Designing a nanobody against a helix-turn-helix transcriptional regulator

The target is a helix-turn-helix transcriptional regulator: MQPAARHLLRAKDLADARYFEPLTVADLAAAAALSPAHFSREFKRAFGEAPHQYLLTRRLERAAALLRNTDRSVTDICFAVGLGSLGSFTTSFRRVYGASPGDYRDSFPPARRHIRIPGCVAQAYGRPQNRTFREVAAS

The starting nanobody, numbered sequentially along its chain: EVQLVESGGGLVQPGGSLTLSCAASGFTFSRYHLAWYRQAPGKKRELVAFITSGGDTNYMDSVKGRFTISRDNAKNSVYLQMNSLRAEDTAVYYCAANNPFLLEFSWGQGTLVTVSS

All structures and binding effects here are computed rather than measured, and they may be mistaken.

Q: Trial 1 makes Y32V in the binder's CDR1 and S53A in its CDR2. Y32 grazes target P22, and S53 has no lasting contact. What does trimming them do?

A: The modelled interaction gets stronger, and this becomes the running best. V32 still grazes P22 and A53 stays free, but the pose shifts: binder N98 now rests against target F79, while binder F105 leaves target A80. That repositioning may explain the gain, though neither change can be credited alone.

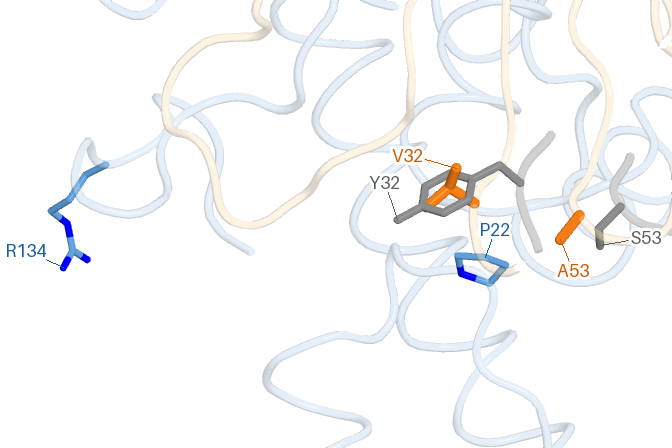
Y32V and S53A with target P22 and R134, showing old side chains in gray, new ones in orange and target residues in blue. These views use one predicted model apiece and draw its polar contacts as dashes; the description keeps to bonds found in a majority of the models.

Q: Trial 2 pairs R31V in CDR1 with L103V in CDR3. In the running best, R31 lightly touches target P22 and D27, and L103 brushes target N130. How do two valines fare?

A: They weaken the modelled interaction and are dropped. No reliable pose emerges, but losing a positive charge near the acidic D27 could contribute.

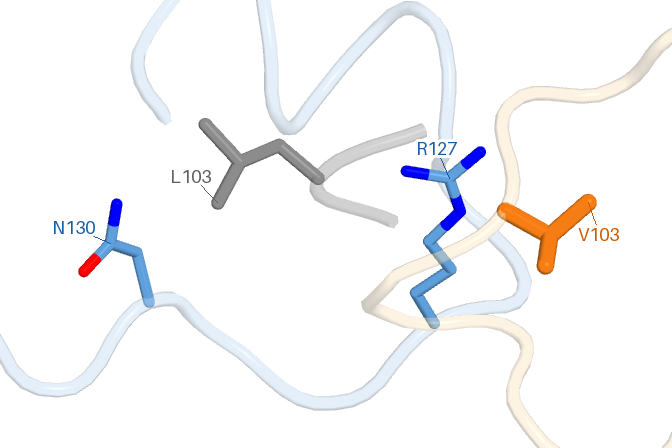
L103V with target R127 and N130.

Q: Trial 3 makes R31K, V32I and Y59F. R31 skims target P22 and D27, V32 skims P22, and Y59 skims target T75. Do such conservative changes matter?

A: Yes, the modelled interaction gets weaker, and the running best stands. The pose is uncertain, and these faint contacts offer little explanation. Keeping the charge at position 31 does not protect this combination.

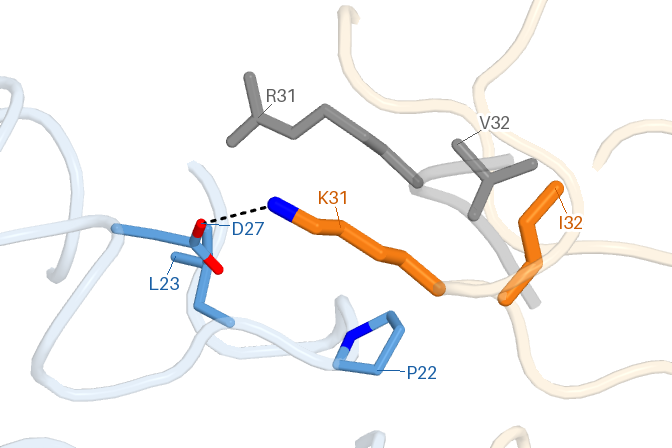
R31K and V32I with target P22, L23 and D27.

Q: Trial 4 is N98A alone, in CDR3. N98 hydrogen-bonds to the backbone of target F20 and lies against target F79. What happens with alanine?

A: The predicted interaction weakens, so N98 stays. The variant cannot be placed with confidence. A methyl side chain forms no hydrogen bond and offers F79 less surface, which probably accounts for the loss.

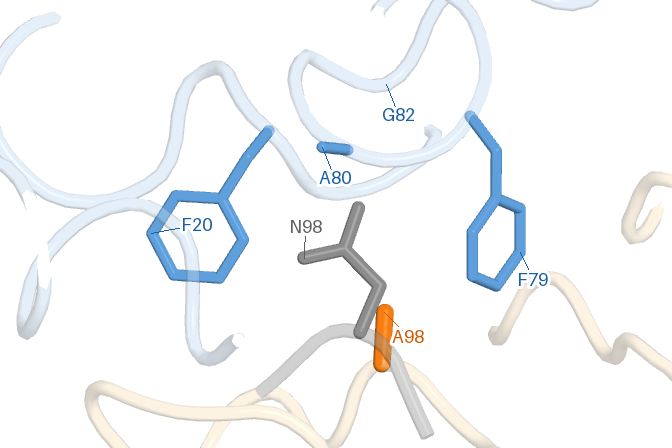
N98A with target F20, F79, A80 and G82.

Q: Trial 5 combines F50S, L102F and S106R. F50, in CDR2, sits against target T75, C78, F79 and G84, while the two CDR3 residues have no regular partner. What is the net effect?

A: A far weaker modelled interaction, with no dependable pose, and nothing is kept. The likeliest cause is F50S, since a small polar serine cannot cover the largely nonpolar patch under the ring, but the trial does not isolate it.

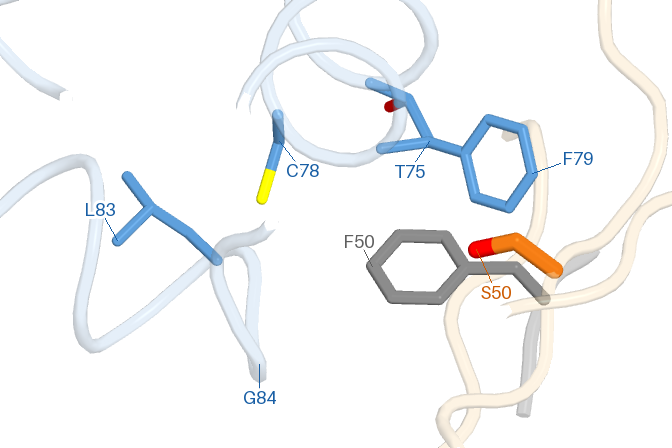
F50S with target T75, C78, F79, L83 and G84.

Q: Trial 6 puts two methionines into CDR1, L34M and A35M. L34 only just reaches target F79, and A35 packs against it. How does the interface respond?

A: The modelled interaction weakens sharply, and the pair is discarded. No trustworthy pose is available. Since even alanine reaches F79 from position 35, a long methionine there may simply have no room.

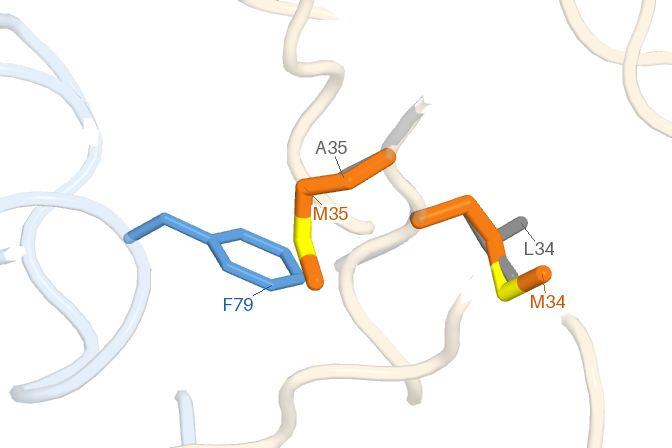
L34M and A35M with target F79.

Q: Trial 7 makes R31Y, F101E and F105Y. R31 brushes target P22 and D27, F101 brushes target R18, and F105 has no stable contact. Where does this mix lead?

A: To a much weaker predicted interaction and an unsettled pose, so the running best holds. Removing a positive charge and adding a negative one may suit this acidic site poorly, but the light contacts do not explain so large a loss.

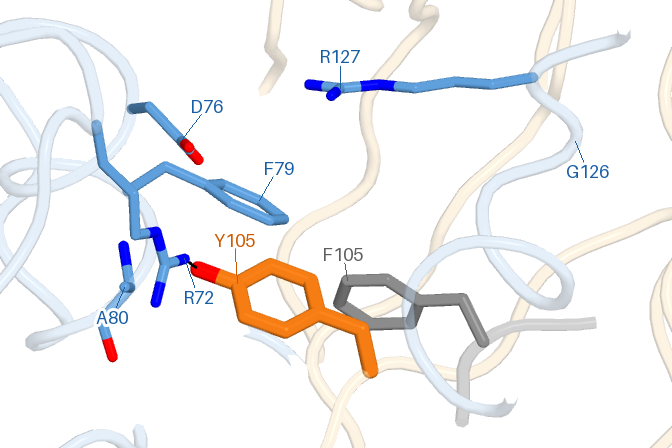
F105Y with target R72, D76, F79, A80, G126 and R127.

Q: Trial 8 joins S30R to N98A. S30 has no consistent contact, while N98 bonds to the backbone of target F20 and touches target F79. Does the arginine alter the picture?

A: The modelled interaction is again weaker than that of the running best, and both changes are dropped. The pose is unreliable, but the missing asparagine remains the simplest explanation.

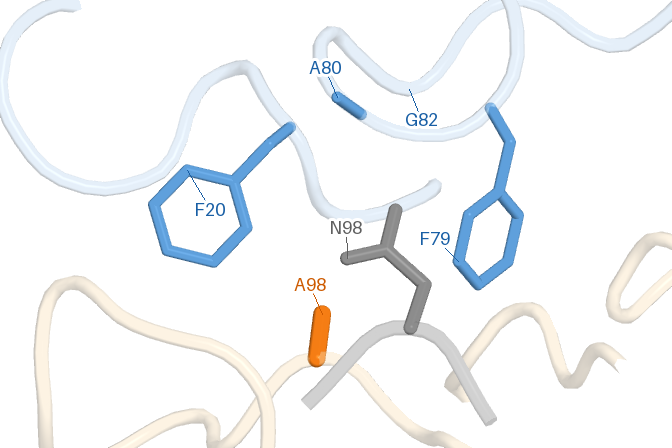
N98A with target F20, F79, A80 and G82.

Q: Trial 9 is F101D alone. F101 makes glancing contact with target R18. What does an acid do near that arginine?

A: It weakens the modelled interaction and is not kept. D101 finds no steady partner, so no salt bridge forms. The pose shifts, and binder F105 regains contact with target A80. Added negative charge may be unwelcome, though the contacts do not establish why.

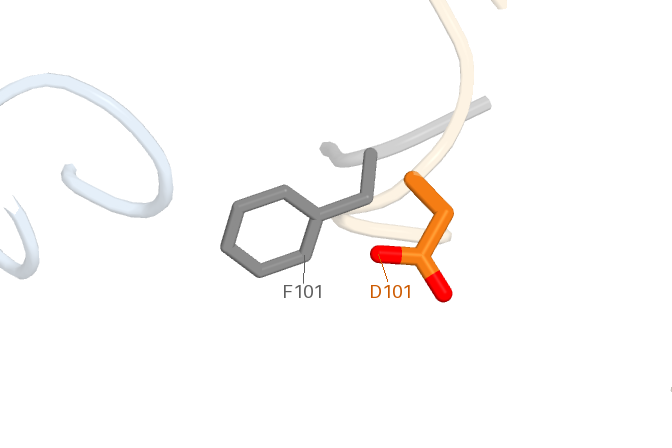
F101D, with no target residue close enough to be drawn.

Q: Trial 10 makes N58D, F101R and F105I. N58, in CDR2, hydrogen-bonds to the backbone of target G84 and L86 and leans on target S85. F101 grazes target R18, and F105 has no lasting contact. What follows?

A: Predicted binding gets weaker, with no clear pose, and all three are dropped. Aspartate has asparagine's shape but cannot donate hydrogen bonds, so N58D may loosen the hold on that target loop.

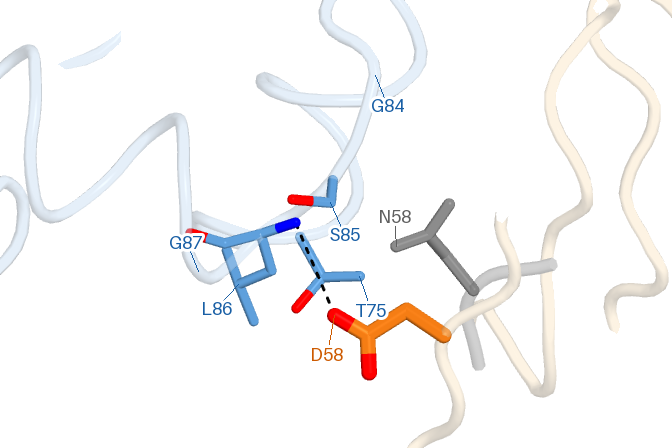
N58D with target T75, G84, S85, L86 and G87.

Q: Trial 11 tries N58S, F101M and L103F. N58 holds the target loop from G84 to L86, while F101 and L103 skim target R18 and N130, respectively. How does this set compare?

A: The modelled interaction comes out weaker, leaving the running best in place. The pose is uncertain. Serine may be too short to bridge the loop, although both trials at position 58 carry other changes that could contribute.

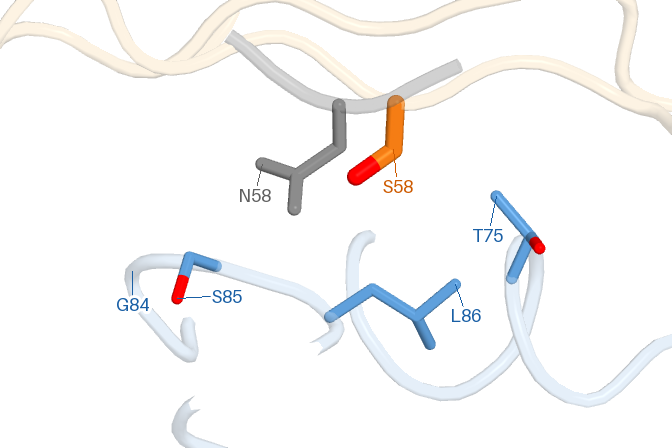
N58S with target T75, G84, S85 and L86.

Q: Trial 12 is F105S alone. F105 has no steady contact with the target. Does removing its ring make a difference?

A: It strengthens the modelled interaction, and F105S joins the running best. The pose shifts, but S105 has no steady partner either, so direct contacts do not explain the gain. A smaller residue may let CDR3 settle differently.

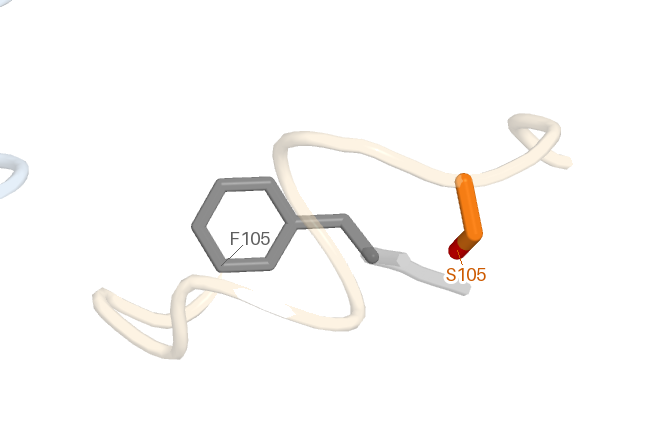
F105S, with no target residue near enough to appear.

Q: Trial 13 makes H33N in CDR1. H33 lies against target F79 and G82 and hydrogen-bonds to the G82 backbone. What does asparagine do in its place?

A: The modelled interaction is about unchanged, and the running best keeps H33. In a shifted pose, N33 retains the contact with F79 but loses those with G82, suggesting that this hydrogen bond is dispensable.

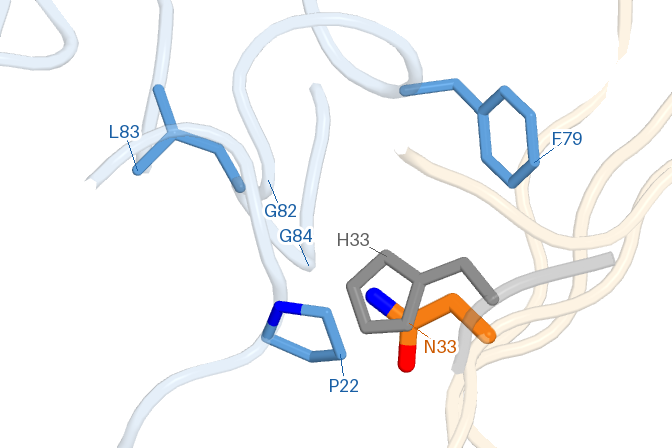
H33N with target P22, F79, G82, L83 and G84.

Q: Trial 14 enlarges two alanines with A35R and A97V. A35 packs against target F79, and A97, in CDR3, just reaches the same residue. What does the extra bulk bring?

A: A far weaker modelled interaction with no credible pose, so neither change survives. As in trial 6, a long side chain at position 35 probably crowds F79, here also bringing a charge into a nonpolar spot. A97V may share the blame.

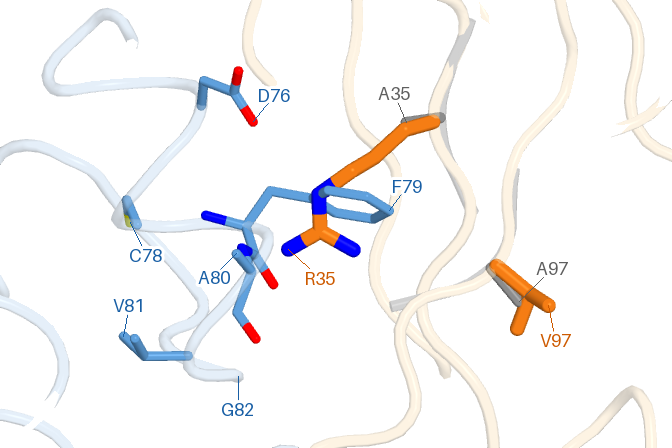
A35R and A97V with target D76, C78, F79, A80, V81 and G82.

Q: Trial 15 combines L34M, F101R and L103V. In the current pose, L34 and L103 each graze target F79, and F101 has no regular contact. How do these changes behave together?

A: The modelled interaction gets stronger, and all three enter the running best. M34 still grazes F79, while R101 and V103 have no steady partners, so the contacts leave the gain unexplained. Each change has appeared in a losing combination, which shows why a group's result cannot be assigned to every member. It also points toward A35M as the problem in trial 6.

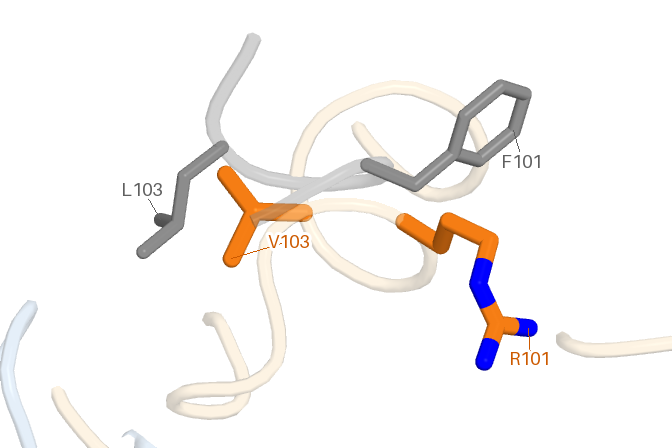
L103V and F101R, with no target residue close enough to be shown.

Q: Trial 16 makes D56N in CDR2 and P100G in CDR3. D56 lightly touches target G84, and P100 rests on target F20. What is the result?

A: Predicted binding strengthens, and both changes are carried forward. N56 hydrogen-bonds to the G84 backbone, while G100 only brushes target F20 and E21. The new bond, the lost negative charge or a more flexible CDR3 could each help, and the trial does not separate them.

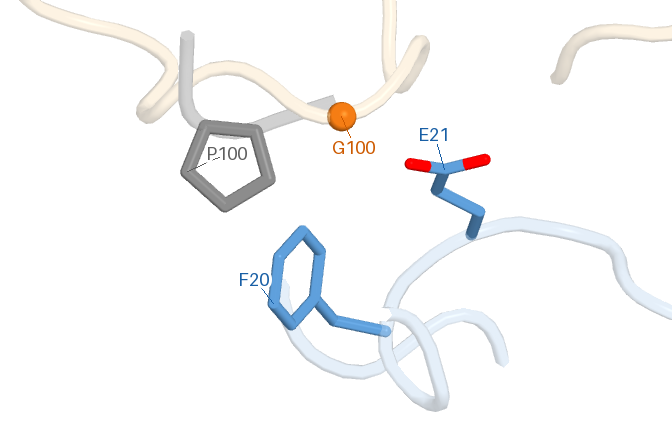
P100G with target F20 and E21.

The overall best carries Y32V, L34M, S53A, D56N, P100G, F101R, L103V and F105S. Its interface is confidently predicted, and its modelled interaction is far stronger than that of the starting design.

Its sequence is: EVQLVESGGGLVQPGGSLTLSCAASGFTFSRVHMAWYRQAPGKKRELVAFITAGGNTNYMDSVKGRFTISRDNAKNSVYLQMNSLRAEDTAVYYCAANNGRLVESSWGQGTLVTVSS

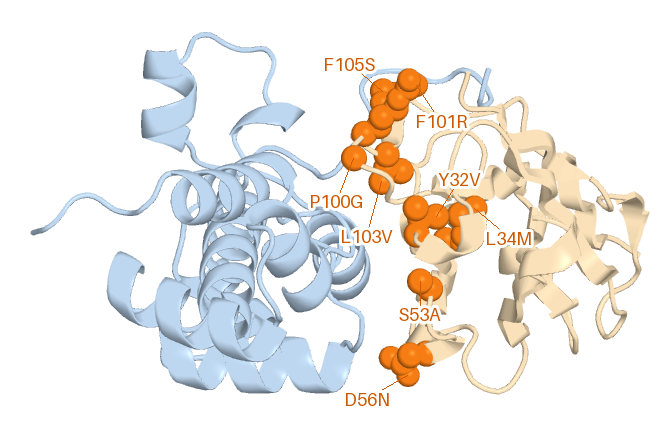
The final complex, with the target in pale blue, the binder in pale orange and the changed side chains as orange spheres.

What, then, does this target want from a binder? The predictions favor a close-fitting, largely nonpolar pocket around target F79, formed in the final design by binder H33, A35, Y37, L47, F50, N98 and V103. Position 35 appears to need a small side chain and position 50 a broad hydrophobic one, while position 33 accepts histidine or asparagine.

Around that pocket, the predictions favor neutral amides that bond to the target's backbone: binder N56 to G84, N58 to G84 and L86, and N98 to F20 and F79. The target's acids also find partners, with salt bridges from binder R31 to D27 and binder K44 to D71, and a hydrogen bond from binder Y37 to D76. The framework residues Y37, K44 and L47 are never varied, so their value is inferred from structure alone.

The predictions argue against bulk at binder position 35, against giving up R31, F50, N58 or N98, and against an acid at 101, though only N98A and F101D test these points singly. They favor serine over phenylalanine at 105, a reminder that a residue can matter without steadily touching the target.